# Mutating a minibinder against D-alanyl-D-alanine dipeptidase

The target was D-alanyl-D-alanine dipeptidase.

Target sequence: MEDYIKVALEASPPIREGEFRDPDLVDVTTVLDNVKLDIRYATTNNFLNVPTYSQAKSFFQRPALMALNEANKKLNALGFGILIHDTYRPWYVTKVFWDATEGFEREFVANPSSGSKHNMGSAVDMTLYDLKTGDVIKMVGTYDEMSDRSYPDYMGGTALERWHRDLMRTYVEAEGFTVVSNEWWHYDHEDWRKYPILNQTFEELLSEK

Starting binder sequence: MKVNDEGFSIIKQTSDGVTFSRKGKTYDLDFNDPSDIPELAEIFEEIEDPSVEDKLKKIFRLFVKSR

Here is the predicted structure of the unmutated complex.
């Protein structure tokens, strides 16, 4: 695993063609009331069994963050908090994911040659938690589960699980987001097209003042 | 859709809310009161018929649009 990380840190992201905004990656906890973080890529609790983030932080482009906050306010009024699993992901981490996977698993990771909307700071992996109890809301499947249960349109599970998944989708998509076709937890904000593939590390972001 | 699926029926629908029944119990959803939404979770735990699930999701979408 360390060899994959070393190789990825020495690589450079592809350059997308077009005109782009300057990035403005904002710590989500400064904007989203009641937000919880479960940044599994900063822990061993991920599909690689090793941390690839140096810190359990969540950064999001300001326009996407403000849009997510409009959904957050409405979700909070219903008694739900947002729990974030991932947002901005440096491009080299996407390369680590790709290089460390093979076969069918690569269908669930972005190809670094085109990057990920996470690399543009414009995708969020999220679920909900109950504001009263603090418990995570049971969805049809779990975060990063590589199965049919991960599809937003999957008709299995319980009616309550499907309703919670669909409730989240309804509020988030009303604010300029689109769920990806195979991951009920992943939403792309429409402005992703306006940002380059980014590779700032969390260390670099936290040292910027 | 069958009228007698779990006894589901719309009793009243206005721009401000929906009243419906299921299995002999009546539910009043005020579109101006999000605290009514937790009652739907109780129903979703017990649903046996996908057509009732679809109808409840449509009612929830009306609530969302009114907000």
């Amino acid at each position: 695993m360390e060899d994959y990380i070393k190789v990825a840190l020495e690589a450079s992201p592809p350059i997308r063609e077009g005109e782009f905004r300057d990035p403005d990656l904002v710590d989500v906890t400064t904007v989203l009331d009641n937000v919880k973080l479960d940044i599994r890529y900063a822990t061993t609790n991920n599909f690689l069994n090793v941390p690839t983030y140096s810190q359990a932080k969540s950064f999001f482009q300001r326009p996407a963050l403000m849009a997510l906050n409009e959904a957050n306010k409405k979700l909070n009024a219903l008694g739900f908090g947002i729990l974030i699993h991932d947002t901005y992901r440096p491009w080299y981490v996407t390369k680590v994911f790709w290089d460390a996977t093979e076969g069918f698993e690569r269908e669930f990771v972005a190809n670094p040659s085109s990057g990920s909307k996470h690399n543009m700071g414009s995708a969020v992996d999220m679920t909900l938690y109950d504001l009263k109890t603090g418990d995570v809301i049971k969805m049809v499947g779990t975060y990063d589960e590589m199965s049919d249960r991960s599809y937003p349109d999957y008709m299995g599970g319980t009616a309550l699980e499907r309703w919670h998944r669909d409730l989240m989708r309804t509020y988030v998509e009303a604010e300029g987001f689109t769920v990806v076709s195979n991951e009920w937890w992943h939403y792309d904000h429409e402005d992703w097209r306006k940002y380059p593939i980014l590779n700032q590390t969390f260390e670099e972001l936290l040292s910027e003042k | 859709m069958k009228v007698n699926d779990e006894g589901f029926s719309i009793i009243k629908q206005t721009s401000d809310g929906v009243t419906f029944s299921r299995k002999g119990k009546t539910y009043d959803l005020d579109f101006n009161d999000p605290s009514d939404i937790p009652e739907l979770a109780e129903i979703f735990e017990e649903i046996e018929d996908p057509s009732v699930e679809d109808k409840l999701k449509k009612i929830f979408r009306l609530f969302v649009k009114s907000r």

All structures and binding outcomes here were computed, and none came from a measurement.

## Step 1

Predicted affinity for the target was reduced after mutating binder lysine 57 to tyrosine and valine 64 to isoleucine. Lys57 had formed a salt bridge with target Asp166, despite lying near the target's positive Arg162, and Val64 had rested against target Thr170 and Tyr171. The variant could not be placed reliably, so losing the bridge was only a possible cause. The starting design remained the template.

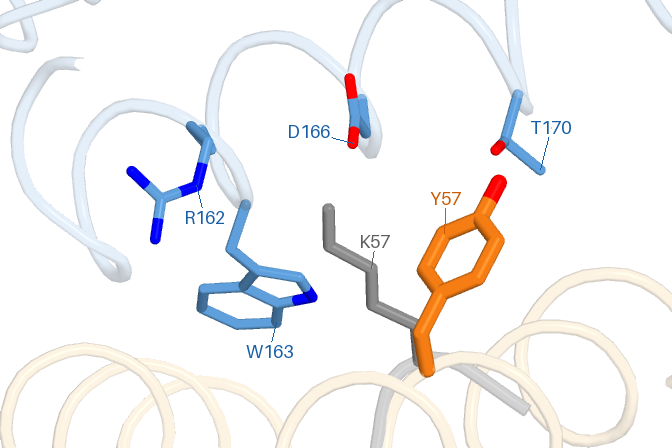
Lysine 57 to tyrosine, overlaid on the earlier pose, with the old side chain gray, the new one orange, and target Arg162, Trp163, Asp166 and Thr170 blue. Throughout, dashed lines are the polar contacts of just the one model drawn; the text goes by what most predictions agree on, which may be fewer bonds.

## Step 2

The variant with isoleucine 37 to phenylalanine and phenylalanine 44 to tryptophan underperformed the template in predicted binding. In the binder's first helix, Ile37 had contacted target Leu78 and Trp163, and Phe44 target Ala159, Leu160 and Trp163. No dependable pose emerged, perhaps because the larger side chains crowded this hydrophobic patch. Both mutations were dropped.

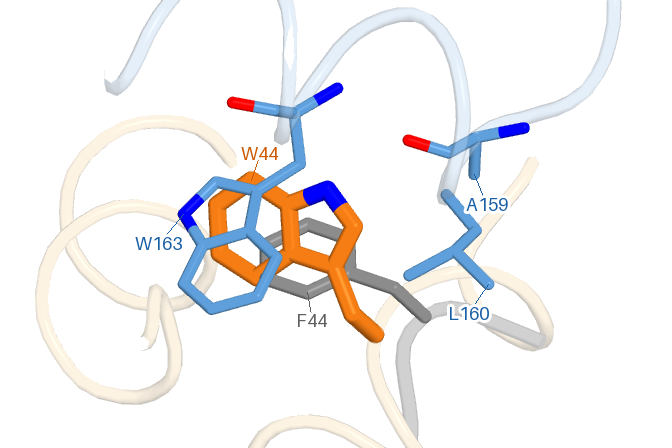
Phenylalanine 44 to tryptophan, overlaid on the earlier pose beside target Ala159, Leu160 and Trp163.

## Step 3

The binder was altered by mutating arginine 22 to phenylalanine and proline 38 to isoleucine, and its predicted grip tightened. Neither position, in the second strand and first helix respectively, steadily touched the target before or after. Elsewhere, binder Arg61 gained contact with target Thr170, while binder Ile37 lost contact with target Trp163. Replacing a helical proline may have adjusted the backbone, but neither mutation was tested alone. Both entered the template.

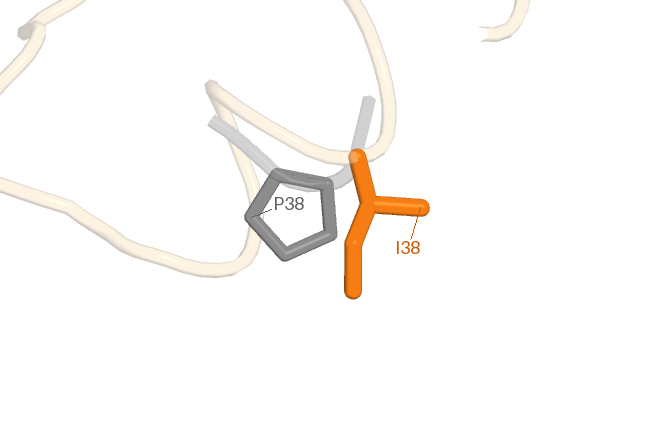
Proline 38 to isoleucine, with no target residue near enough to draw.

## Step 4

With phenylalanine 44 to isoleucine and aspartate 54 to glutamine, the variant's predicted affinity increased greatly. Ile44 kept contact with target Trp163 but gave up target Ala159, and binder Ala41 now met Trp163 too. In the second helix, Gln54 grazed target Met155, where Asp54 had made no steady contact. A smaller residue at 44 may have seated the helix better, and removing a charge at 54 may also have helped. Both were carried forward.

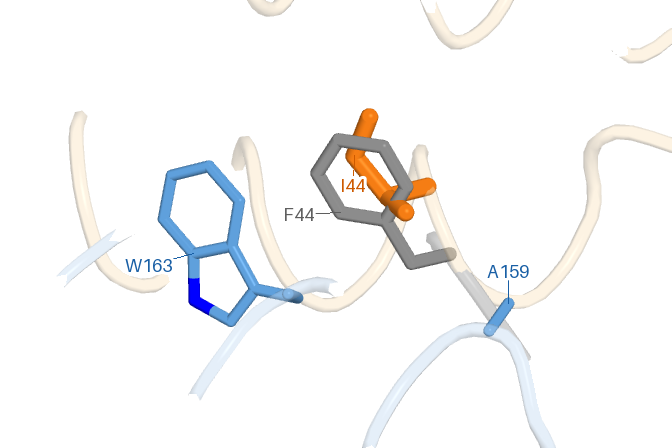
Phenylalanine 44 to isoleucine, with target Ala159 and Trp163.

## Step 5

Once lysine 57 to arginine was in the sequence, predicted affinity was lower. Arg57 preserved the packing against target Trp163 and Asp166 and the salt bridge to the latter, but lay near target Arg165 as well as Arg162. Its longer, broader side chain probably met more repulsion. The template kept lysine.

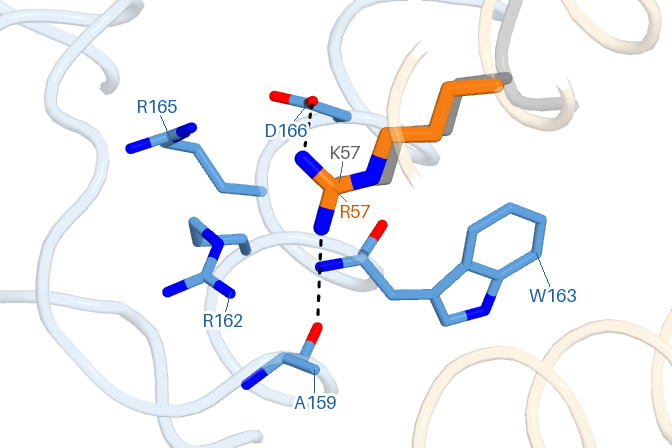
Lysine 57 to arginine, among target Ala159, Arg162, Trp163, Arg165 and Asp166.

## Step 6

Modelled affinity was sharply reduced after mutating leucine 40 to phenylalanine and arginine 61 to lysine. Position 40, in the first helix, still met target Trp163, and position 61, in the second, still met target Thr170. However, binder Phe60 lost its contact with Thr170. The bulkier ring at 40 might have shifted the helices, though the lysine could also have contributed. Neither was kept.

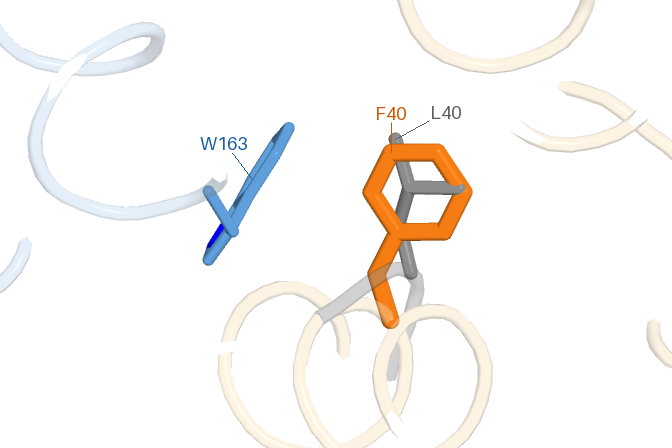
Leucine 40 to phenylalanine, beside target Trp163.

## Step 7

The variant with leucine 62 to serine and lysine 65 to arginine paralleled the template in predicted binding. In the second helix, position 62 had no steady target contact in either form. Lys65 had brushed target Ala174, whereas Arg65 formed a salt bridge with target Glu173. Bridges at an interface's edge often add little because water competes for the charges, which may have applied here. The template stood.

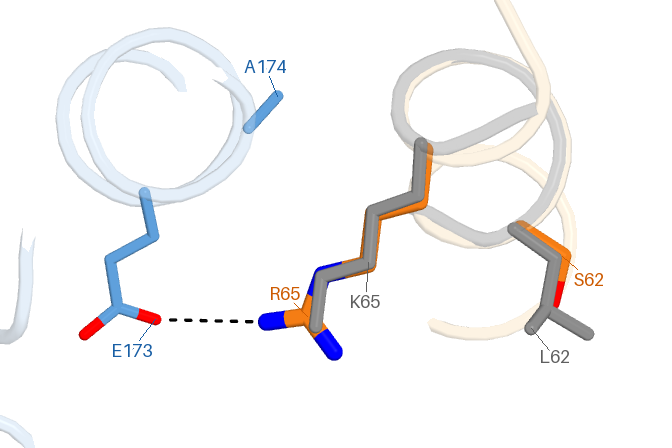
Lysine 65 to arginine and leucine 62 to serine, with target Glu173 and Ala174.

## Step 8

The binder was altered by mutating glutamate 53 to alanine and lysine 57 to isoleucine, and its predicted grip loosened severely. From the second helix, Glu53 had paired with target Arg162, and Lys57 with target Asp166. Nonpolar replacements could form neither salt bridge, and no trustworthy pose was found. This suggested that the charge pairing mattered, without showing each bridge's share. Both mutations were discarded.

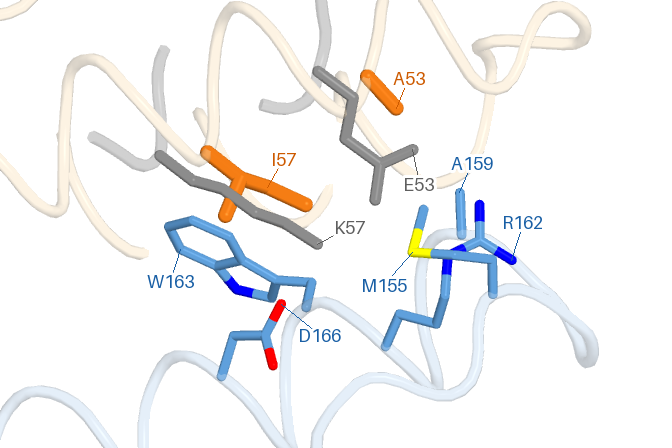
Lysine 57 to isoleucine and glutamate 53 to alanine, with target Met155, Ala159, Arg162, Trp163 and Asp166.

## Step 9

With alanine 41 to leucine and phenylalanine 60 to leucine, the variant's predicted affinity decreased. Leu41 reached beyond target Trp163 to Phe80 and Leu167, while binder Ile38 and Leu56 gained contact with target Leu78 and Trp163, respectively. Yet Leu60 only skimmed target Trp163, Leu167, Thr170 and Tyr171, which Phe60 had covered, and binder Glu53 approached the target's likewise negative Asp166. Losing the ring's broad surface may have outweighed the new contacts. The template was retained.

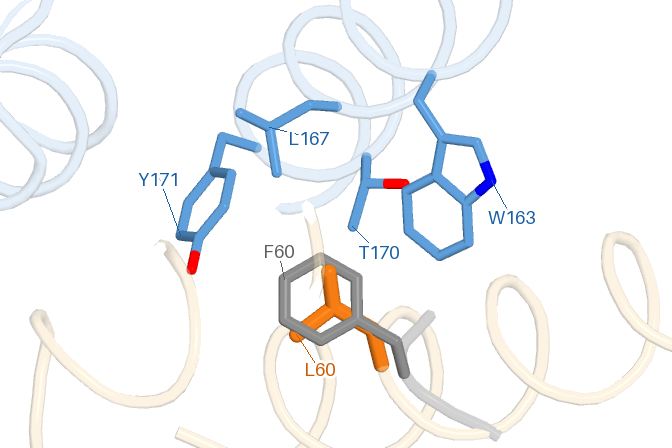
Phenylalanine 60 to leucine, with target Trp163, Leu167, Thr170 and Tyr171.

## Step 10

Once proline 34 to phenylalanine and arginine 67 to glutamine were in the sequence, expected affinity was essentially unchanged. In the first helix, Phe34 added target Ala77 to the contact that proline had made with target Leu78, apparently to little effect. Position 67, at the binder's end, had no steady contact either way. Neither mutation was adopted.

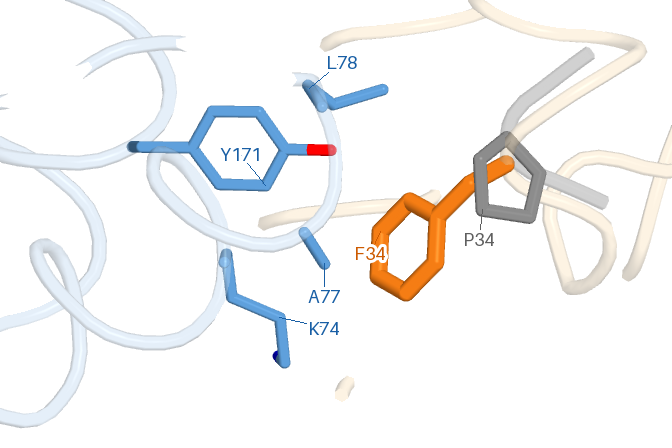
Proline 34 to phenylalanine, with target Lys74, Ala77, Leu78 and Tyr171.

## Step 11

Predicted affinity improved after mutating alanine 41 to glycine. The alanine's methyl group had pressed against target Trp163, whereas Gly41 made only glancing contact. Glycine usually costs a helix some stability, but here it plausibly gave the large indole ring more room between neighbouring binder side chains. Gly41 joined the template.

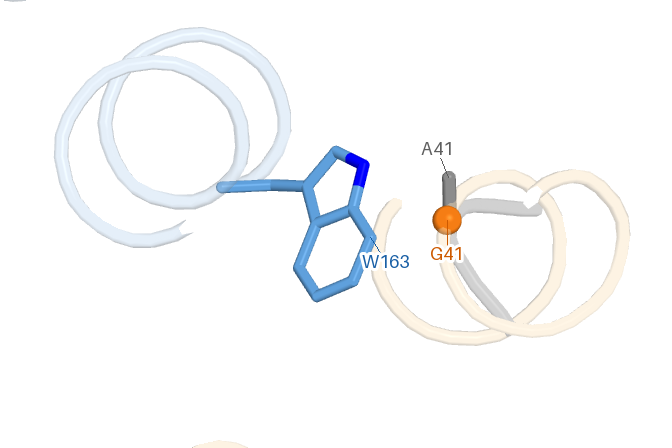
Alanine 41 to glycine, beside target Trp163.

## Step 12

The variant with methionine 1 to leucine and serine 15 to lysine matched the template in modelled binding. Both positions lay in binder loops and lacked steady target contact before and after. Binder Glu53 came near the like charge of target Asp166, with no evident net cost. The mutations were set aside.

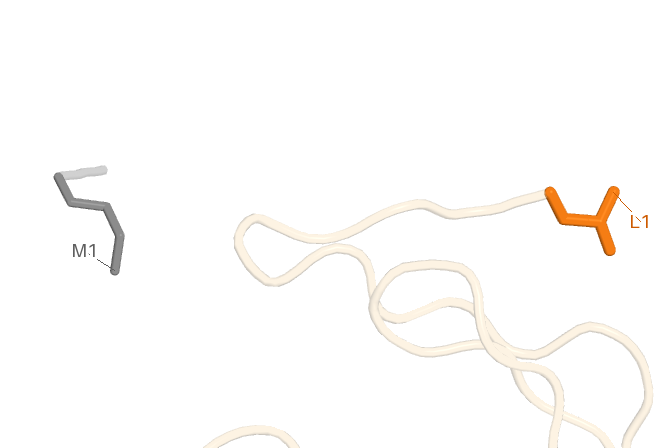
Methionine 1 to leucine, with the old binder overlaid on the new pose and no target residue close enough to draw.

## Step 13

The binder was altered by mutating methionine 1 to leucine and isoleucine 11 to leucine, and its predicted grip stayed much as it was. Neither the terminal loop position nor position 11, in the first strand, engaged the target in either form. These conservative swaps were not carried forward.

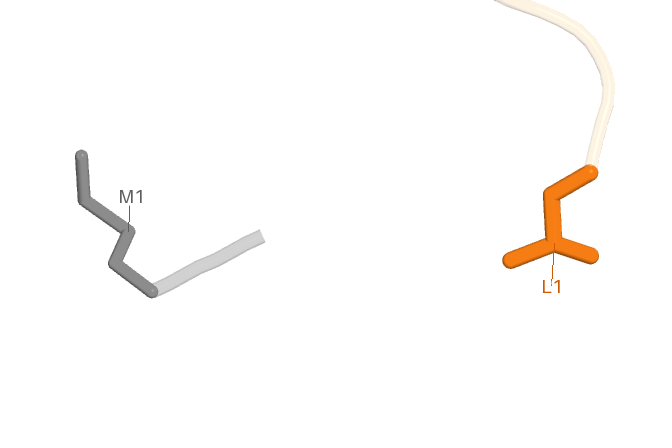
Methionine 1 to leucine, with the old binder superimposed on the new pose and no target residue in range.

## Step 14

With threonine 26 to glutamate and proline 50 to leucine, the variant's predicted affinity was maintained. Position 26, in the third strand, stayed out of steady contact. In the second helix, Leu50 settled against target Met155, which Pro50 had only grazed. Fuller hydrophobic contact with this loop residue seemed to add little, and the template was left alone.

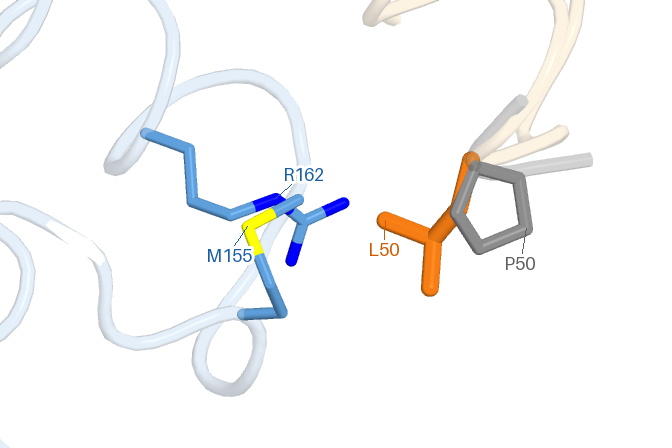
Proline 50 to leucine, with target Met155 and Arg162.

## Step 15

Once asparagine 4 to lysine and proline 50 to leucine were in the sequence, computed affinity was about the same. Loop position 4 found no steady partner as either residue. This time Leu50 merely brushed target Met155, as proline had, along with target Arg162, suggesting that its packing was not firmly set. Neither mutation was kept.

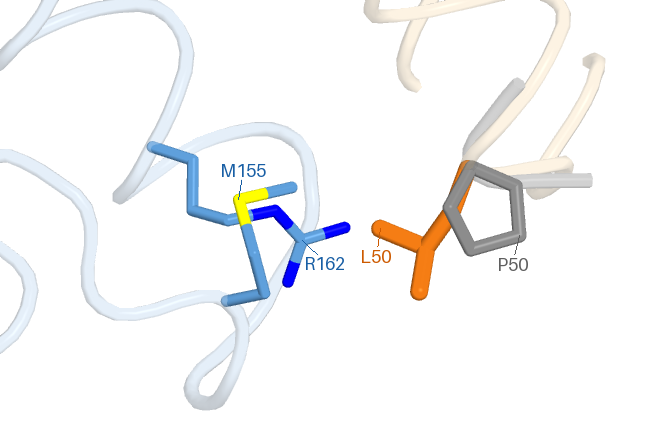
Proline 50 to leucine, near target Met155 and Arg162.

## Step 16

Predicted affinity was effectively unchanged after mutating isoleucine 10 to leucine and proline 50 to leucine. Position 10, in the first strand, made no steady contact before or after, while Leu50 again lay against target Met155. Leu50 had now shown no benefit alongside three different mutations, and the template kept both original residues.

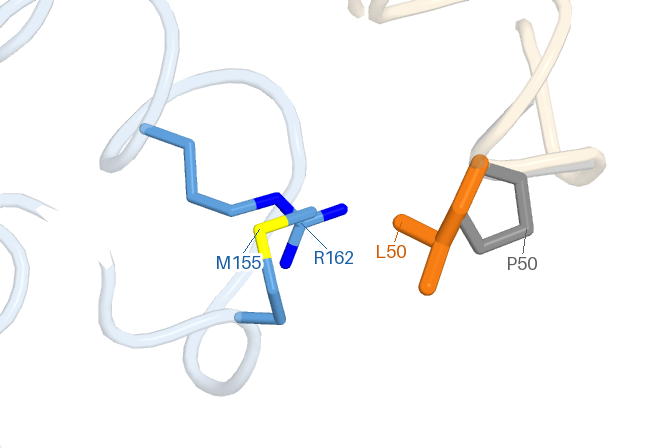
Proline 50 to leucine, alongside target Met155 and Arg162.

## Step 17

The variant with isoleucine 37 to phenylalanine and glycine 41 to valine fell far short of the template in predicted binding. Ile37 had nestled against target Leu78 and Trp163, with Gly41 just touching the latter. The variant had no reliable placement. Crowding around Trp163 was a reasonable inference, although either mutation could have caused it. Both were dropped.

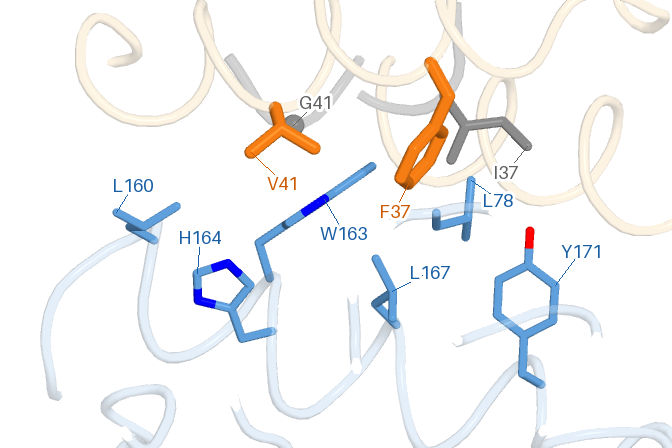
Isoleucine 37 to phenylalanine and glycine 41 to valine, with target Leu78, Leu160, Trp163, His164, Leu167 and Tyr171.

## Step 18

The binder was altered by mutating isoleucine 37 to methionine, and its predicted grip loosened greatly. Met37 touched target Leu78 and Trp163 just as isoleucine had, and binder Ile44 even gained target Ala159, so the contacts did not explain the loss. Compact, branched isoleucine may have fitted better than either flexible methionine or bulky phenylalanine. The template kept Ile37.

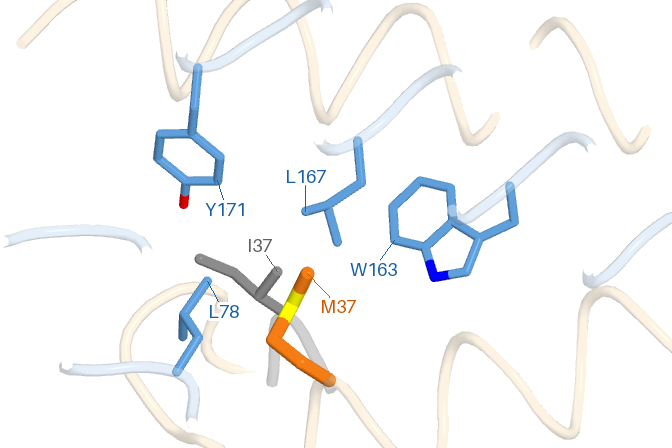
Isoleucine 37 to methionine, with target Leu78, Trp163, Leu167 and Tyr171.

## The final design and what the target wanted

The best design was the template from step 11, predicted to bind far better than the start. It carried arginine 22 to phenylalanine, proline 38 to isoleucine, alanine 41 to glycine, phenylalanine 44 to isoleucine and aspartate 54 to glutamine.

Final binder sequence: MKVNDEGFSIIKQTSDGVTFSFKGKTYDLDFNDPSDIIELGEIIEEIEDPSVEQKLKKIFRLFVKSR

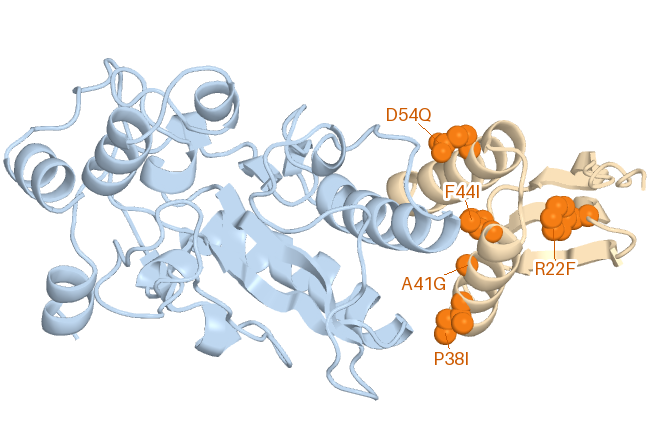
The final complex, with the target pale blue, the binder pale orange and side chains differing from the start as orange spheres.

The predictions favored moderately sized aliphatic side chains around target Trp163, namely binder Ile37, Leu40 and Ile44, with Gly41 apparently leaving space. On the second helix, they favored aromatic Phe60 across target Trp163, Leu167, Thr170 and Tyr171, negative Glu53 opposite target Arg162, and lysine rather than arginine at 57 opposite target Asp166. Binder Glu45, Gln54, Arg61 and Val64 completed the interface against target Leu160, Met155, Thr170 and Tyr171. Only positions 37, 41 and 57 were tested singly, so the other preferences were less certain.

The predictions disfavored variants that added bulk beside target Trp163, or that replaced binder Ile37, shrank Phe60 or removed the paired salt bridges. Extra contacts at the edges, from binder positions 34, 50 and 65, brought no clear predicted gain.